Fitting a minibinder to the bacterial UPF0310 protein H0X25_07715

A surface that mixes charged and nonpolar side chains poses a chemical problem: a binder gains by covering hydrocarbon, but pays for each polar group it takes from water without supplying a partner. The site on the bacterial UPF0310 protein H0X25_07715 was such a surface, made largely of loops in which lysine, arginine and histidine lay among methionine, valine and phenylalanine. All structures and binding outcomes described here were computed rather than measured.

Target sequence: MRSYWVGVASREHVLAAVSGGFCQLNHGKEAPLKRMQPGDRLVYYSPREAMRGGESVQAFTAIGEILDRAARQGPEVKGFSPFRRDVQYFNAREAPIKPLLPHLSFAHGTASWGQVLRRGTFRIERGDYQLIAQAMQVFGESD

Starting minibinder, 68 residues: EKVIVTVDFDGKPVRFPDSFIYAFIYRVRKHLKKNGELTPQIRKAIKAFGLENDDDGFYADLLDDDDQ

In the starting model, the binder's first strand ran along target Met51 and Arg52, its first helix lay against target His27, and its later segments reached target Lys29, Arg48 and Arg118. Each variant was made from and compared with the best design so far, called the parent. All replacements were in the binder.

The first variant, Thr6Leu + Phe9Tyr + Asp56Glu, scored far below the parent. Binder Thr6 had hydrogen-bonded to target Glu12, and binder Asp56 to target His27, while position 9 had no lasting contact. Removing the threonine hydroxyl or lengthening the acid could have upset those bonds, but the variant had no reliable modelled placement in which to check.

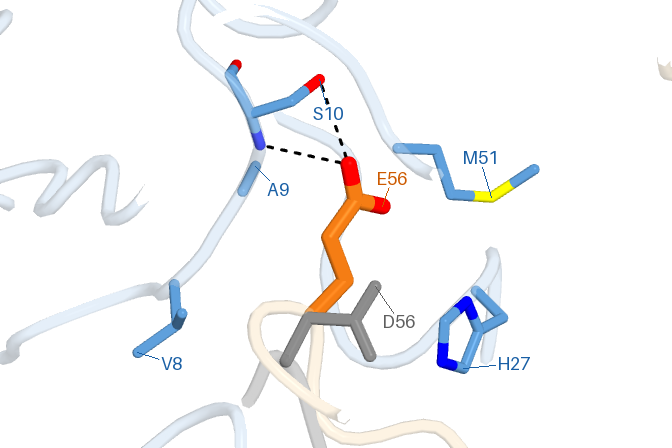
Asp56Glu near target Ser10, His27 and Met51, with the old side chain gray, the new one orange and target residues blue. These views use one predicted model apiece and draw its polar contacts as dashes; some don't hold up in repeat predictions, and the text doesn't count them.

Gly50Arg + Asp61Glu + Gln68Glu was predicted to be very damaging, and its binding geometry was uncertain. Of the replaced residues, only Asp61 had been closely engaged, hydrogen-bonding to target Asn26 and His27 and pairing with target Lys29. An extra methylene may have strained this network, and the new arginine may have been repelled by nearby target Arg52.

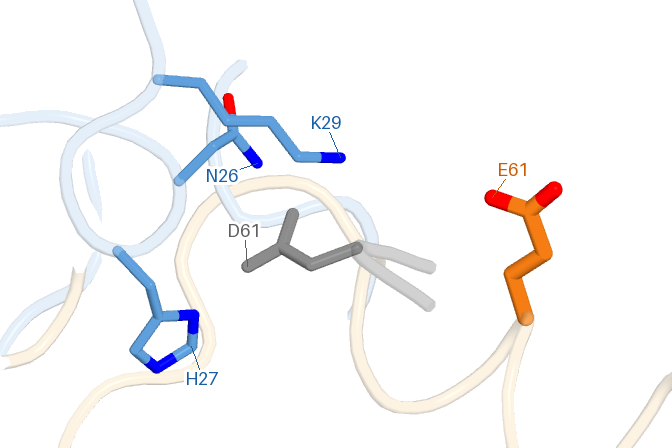
Asp61Glu, laid onto the parent's pose, with target Asn26, His27 and Lys29.

With Glu1Gln + Asp8Glu + Tyr22Asp, the modelled interaction got weaker. Binder Tyr22 had hydrogen-bonded to target His13 and rested against target His27 and Phe80, whereas positions 1 and 8 had bonded through their backbones. No dependable complex emerged, so the loss could not be traced to one replacement.

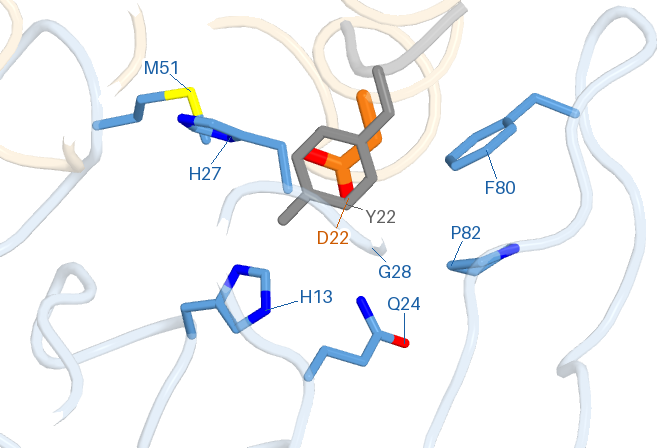
Tyr22Asp among target His13, Gln24, His27 and Phe80.

Lys2Pro + Asp8Glu + Asp64Ser scored below the parent. Binder Lys2 had touched target Pro75, binder Asp8 had paired backbones with target Arg52, and binder Asp64 had formed a salt bridge with target Lys29. The variant's position was too uncertain to show which change mattered.

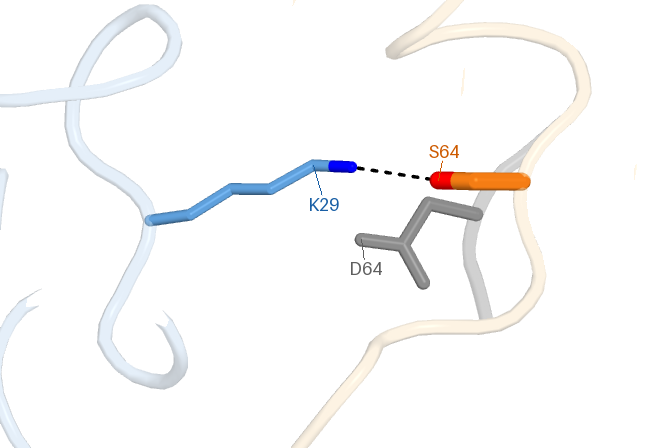
Asp64Ser beside target Lys29.

Thr6Ser + Ile21Ala + Phe58Val made the modelled interaction much weaker. The original side chains had lain against target Ala50, Met51 and, lightly, His27, respectively. Every replacement removed carbon, so lost nonpolar packing was a plausible cause, although no trustworthy structure confirmed it.

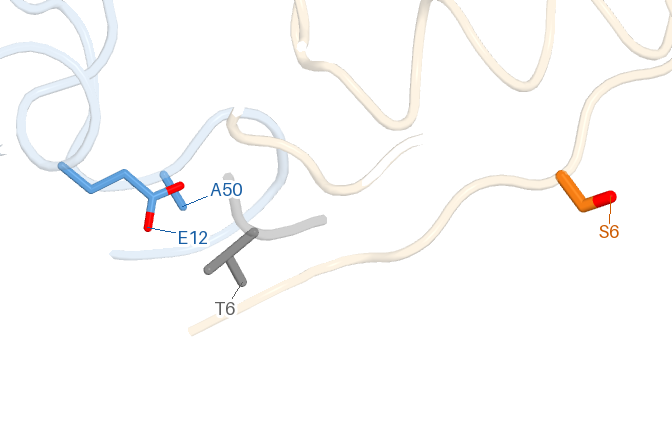
Thr6Ser, laid onto the parent's pose, with target Glu12 and Ala50.

Glu1Ala + Arg15Met + Ala60Arg scored far below the parent and left the binder's placement unresolved. Binder Glu1 had bonded through its backbone to target Arg84, and binder Arg15 had grazed target Glu12. Binder Ala60 had sat at the edge of target Lys29, Arg118 and Arg119, where a long, positive side chain might have been both crowded and repelled.

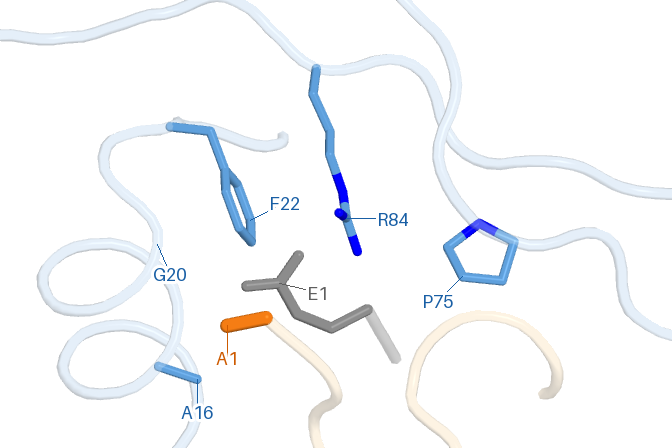
Glu1Ala, laid onto the parent's pose, with target Phe22, Pro75 and Arg84.

For Asp8Glu + Phe49Met + Asp54Gln, the predicted damage was large. Binder positions 8 and 49 had adjoined target Arg52, and binder Asp54 had leaned on target Arg118. Neutralizing an acid beside an arginine may have cost electrostatic attraction, though the new contacts could not be established.

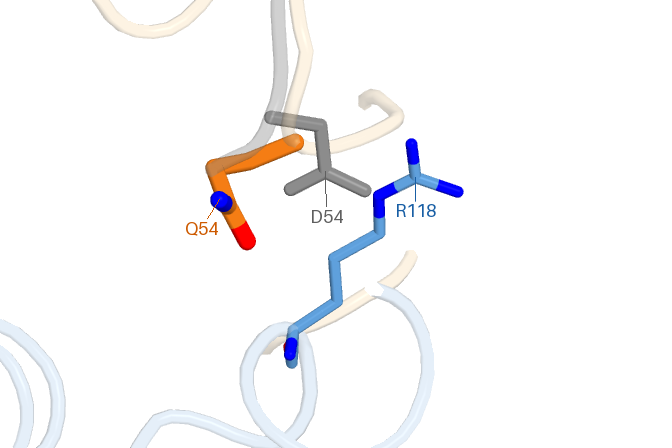
Asp54Gln, laid onto the parent's pose, with target Arg118.

The single replacement Ala60Gln scored below the parent. Alanine had only brushed target Lys29, Arg118 and Arg119, yet with glutamine the binder had no well-defined placement. A lightly contacting position may still need to stay small, or alanine may have been supporting the binder's third helix.

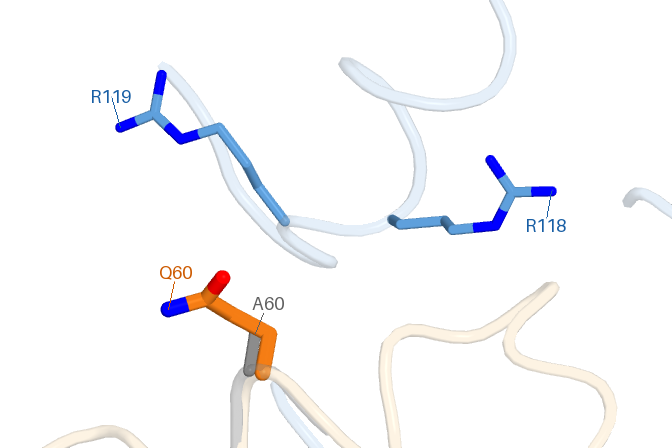
Ala60Gln near target Arg118 and Arg119.

Phe20Glu made the modelled interaction stronger and became the parent. The phenylalanine, in a binder loop, had rested on target Val77 and Lys78. Glutamate kept that packing and added a salt bridge to the lysine, probably because it offers both a short hydrocarbon stem and a charged tip. The binder also shifted: its second strand engaged target Lys78, while its amino terminus left target His13, Ala16 and Arg84. The gain thus belonged to this replacement, though not necessarily to the salt bridge alone.

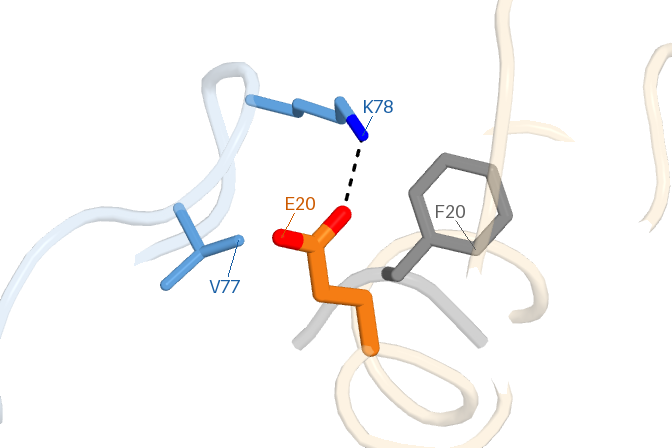
Phe20Glu with target Val77 and Lys78.

Val3Phe + Glu20Asp + Ile21Leu scored far below the new parent. Binder Asp20 kept the salt bridge to target Lys78 but no longer packed against it or target Val77, suggesting that length mattered as well as charge. Binder positions 3 and 21 still met target Arg52 and Met51, but binder Tyr22 lost its bond to target His13 and its contact with target Met51, so the cause may have been shared.

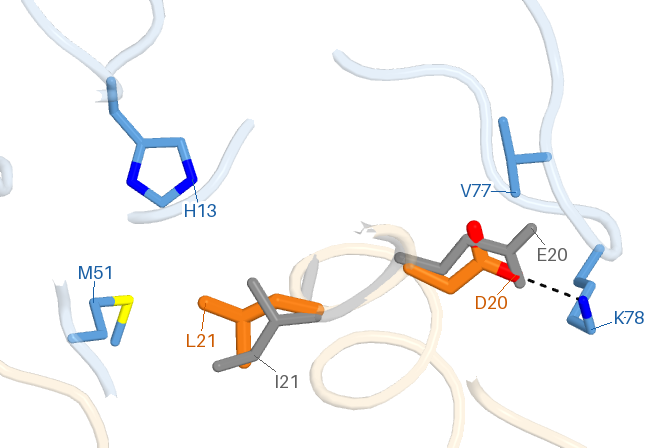
Glu20Asp + Ile21Leu with target His13, Met51, Val77 and Lys78.

Tyr26Phe + Ala48Trp + Ala60Trp was predicted to be severely damaging. Binder Tyr26 had covered target Gly79 and Phe80, and the alanines had just reached target Arg52 and Arg118. Indole rings may not have fitted where methyl groups had been, but there was no credible complex to inspect.

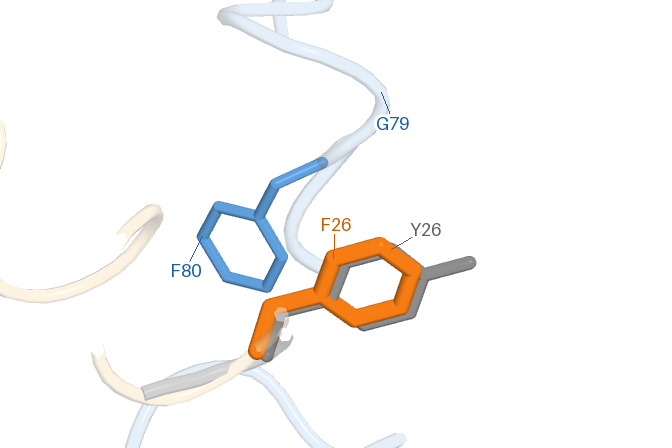
Tyr26Phe beside target Gly79 and Phe80.

Lys2Pro + Asp56Phe + Gln68Tyr was predicted to be advantageous and was carried forward. Binder Asp56 had contacted only target His27. Phenylalanine bonded to that histidine through its backbone and also lay against target Ala9, Ser10, Pro47, Arg48 and Met51. At the binder's tail, Tyr68 settled on target Gly28, Lys29 and Phe80, where glutamine had made only glancing contacts. Binder Pro2 had no steady partner, so burial of the rings was the likeliest explanation, with their shares unknown.

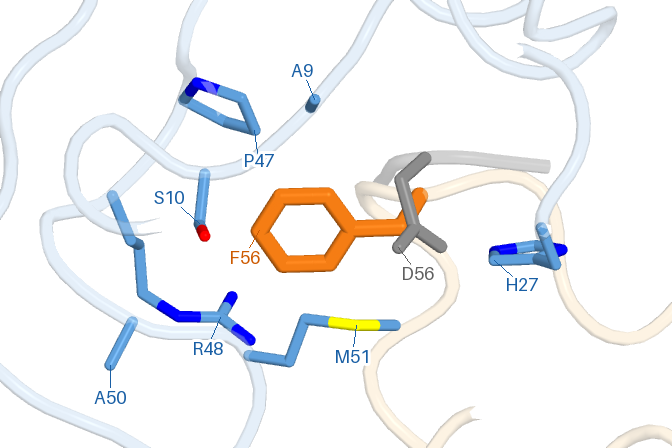
Asp56Phe among target Ala9, Ser10, His27, Pro47, Arg48 and Met51.

After Phe49Glu + Asp61Asn + Asp66Leu, the modelled interaction got much weaker and the arrangement became doubtful. Binder Asp66 had formed a salt bridge with target Arg35, which leucine could not reproduce. The variant also put a charge near target Met51 and altered the group bonded to target Asn26 and His27, leaving several possible causes.

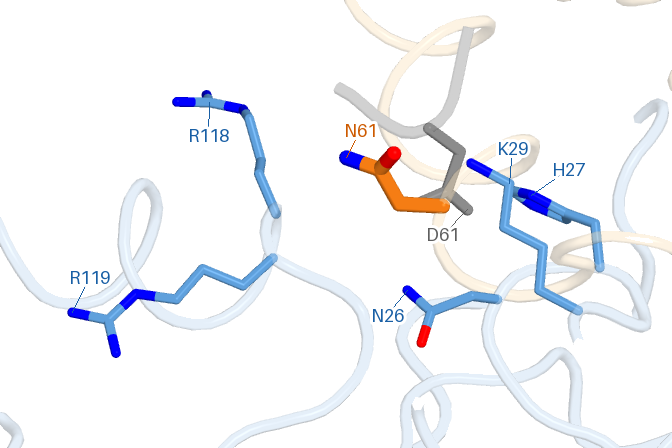
Asp61Asn, laid onto the parent's pose, with target Asn26, His27 and Lys29.

Asp55Glu alone scored far below the parent. This loop aspartate had nestled against target Pro47 and Arg48, forming a salt bridge with the latter. Glutamate has the same charge, so its extra length presumably disturbed the fit or the loop's shape, although no reliable structure showed how.

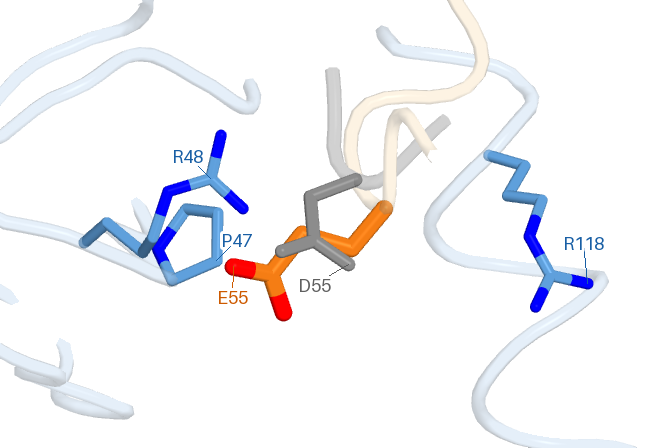
Asp55Glu, laid onto the parent's pose, with target Pro47, Arg48 and Arg118.

Tyr22Asp + Asp61Thr + Asp64Ser scored above the parent and succeeded it. Binder Asp22 gave up the tyrosine's contacts with target His13, Met51 and Phe80 but hydrogen-bonded to target His27. Binder Thr61 lost the bonds to target Asn26 and His27 while packing against target His27 and Lys29, and binder Ser64 held that lysine by a hydrogen bond in place of a salt bridge. Position 22 may have taken over from position 61 as the histidine's acidic partner. Tyr22Asp and Asp64Ser had each appeared in a lower-scoring variant, a reminder that a group's result need not apply to every member.

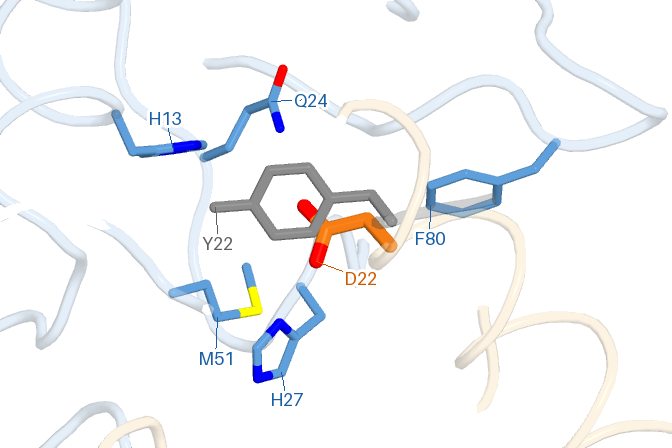
Tyr22Asp with target His13, His27, Met51 and Phe80.

With Pro13Ile + Val14Ile + Arg15Thr, the modelled interaction got stronger, giving the next parent. The contacts did not explain why: binder position 13 still had no steady partner, positions 14 and 15 met target Lys78 as before, and binder Ser64 lost its bond to target Lys29. Beta-branched residues may have steadied this strand, or removing an arginine near the target's Lys78 may have eased repulsion.

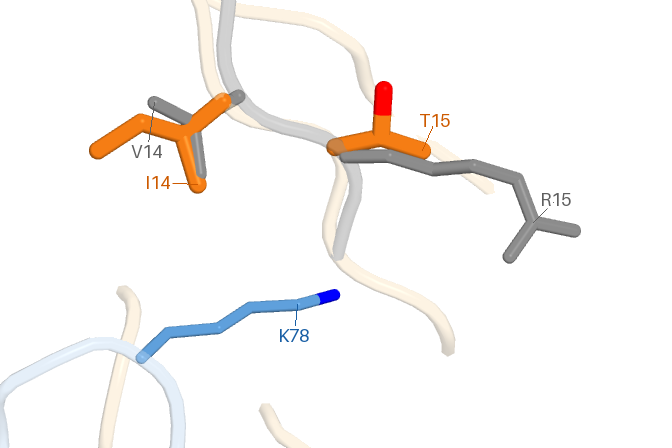
Val14Ile + Arg15Thr beside target Lys78.

Glu1Met + Phe16Leu + Phe49Trp was predicted to be highly damaging. Binder position 1 lost its backbone bond to target Arg52, which binder Trp49 only skimmed. Leucine did not retain the contact of binder Phe16 with target Lys78, and that lysine also lost its backbone bond from binder Thr15 and its salt bridge with binder Glu20. The loosening of this cluster probably contributed.

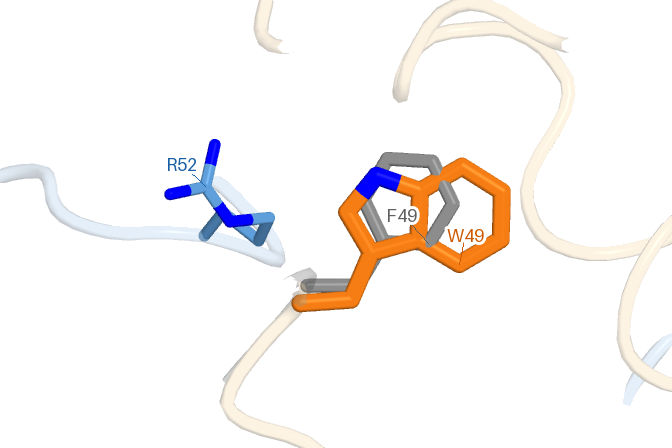
Phe49Trp near target Arg52.

Asp18Glu + Asp54Glu + Tyr68Leu scored far below the parent. Binder Glu18 preserved a salt bridge with target Arg52, and binder Glu54 exchanged a backbone bond to target Arg118 for a salt bridge. Binder Leu68, however, left the tyrosine's place on target Gly28, Lys29 and Phe80, and binder Asp66 lost its backbone bond to that lysine. Release of the tail may have outweighed the added ion pair.

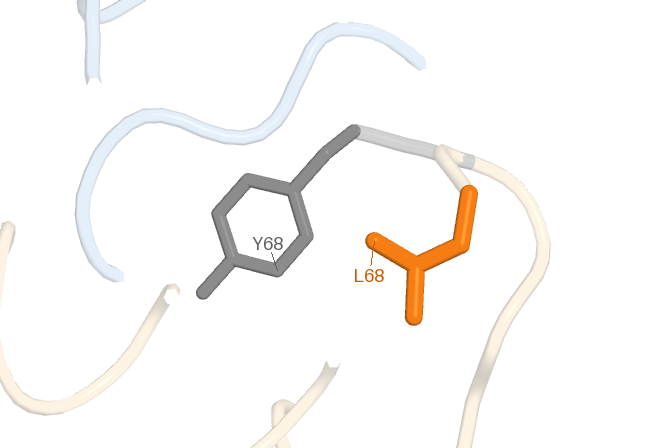
Tyr68Leu, with the parent laid onto the variant's pose.

Asp22Tyr + Phe56Tyr + Tyr68Gln made the modelled interaction much weaker. Binder Tyr22 regained its bond to target His13 at the expense of the bond to target His27. Binder Tyr56 hydrogen-bonded to the backbone of target Ala50 but stopped packing against it and target Arg48. In the binder's tail, Gln68 touched only target Phe83, and binder Asp66 lost its salt bridge with target Arg35. Any of these changes could have contributed.

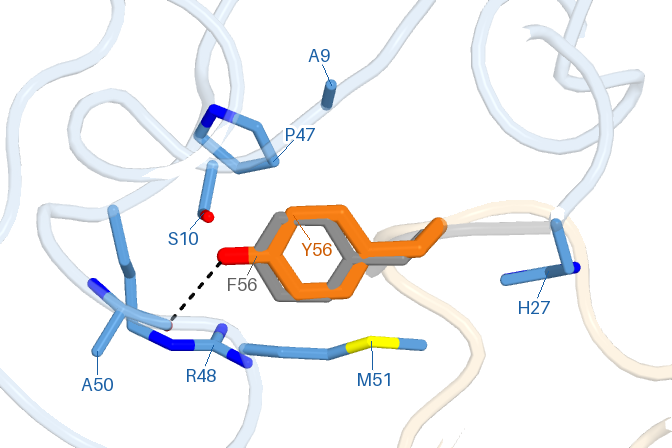
Phe56Tyr among target Ala9, His27, Pro47, Arg48, Ala50 and Met51.

The best design therefore combined Phe20Glu, Lys2Pro + Asp56Phe + Gln68Tyr, Tyr22Asp + Asp61Thr + Asp64Ser, and Pro13Ile + Val14Ile + Arg15Thr. It scored far above the starting design, and its interface was predicted with confidence.

Final sequence: EPVIVTVDFDGKIITFPDSEIDAFIYRVRKHLKKNGELTPQIRKAIKAFGLENDDFGFYATLLSDDDY

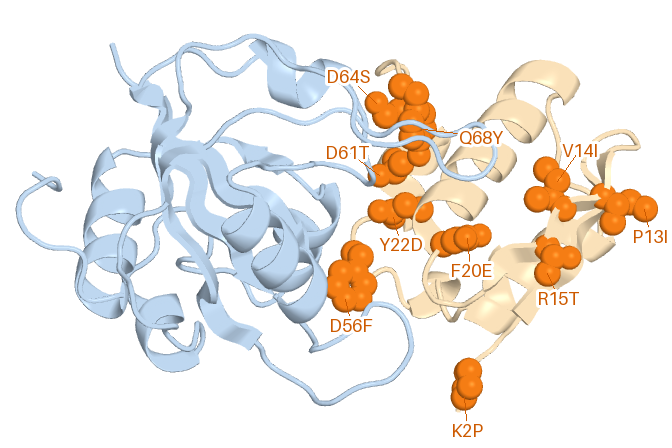
The final complex, with the target pale blue, the binder pale orange and side chains that differ from the start shown as orange spheres.

The predictions favored acids of suitable length opposite the target's basic residues. The clearest evidence came from single replacements: glutamate rather than phenylalanine at binder position 20, against target Val77 and Lys78, and aspartate rather than glutamate at position 55, against target Pro47 and Arg48. Binder Asp18 and Asp66 added salt bridges to target Arg52 and Arg35. Grouped replacements pointed, less directly, to phenylalanine at binder position 56 on the patch around target Ala9, Pro47 and Met51, and to tyrosine at position 68 on target Gly28, Lys29 and Phe80. They also favored binder Asp22 together with Thr61 around target His27, and binder Ile14, Thr15 and Phe16 along target Lys78.

Every variant that enlarged binder Ala60, beside target Arg118 and Arg119, scored below its parent, as did those that altered binder Ile21 or Phe49, though the latter positions were never changed alone. No variant that swapped aspartate and glutamate came out ahead. Overall, the models favored keeping position 60 small, seating aromatic rings at positions 56 and 68, and choosing each acid for its reach as well as its charge.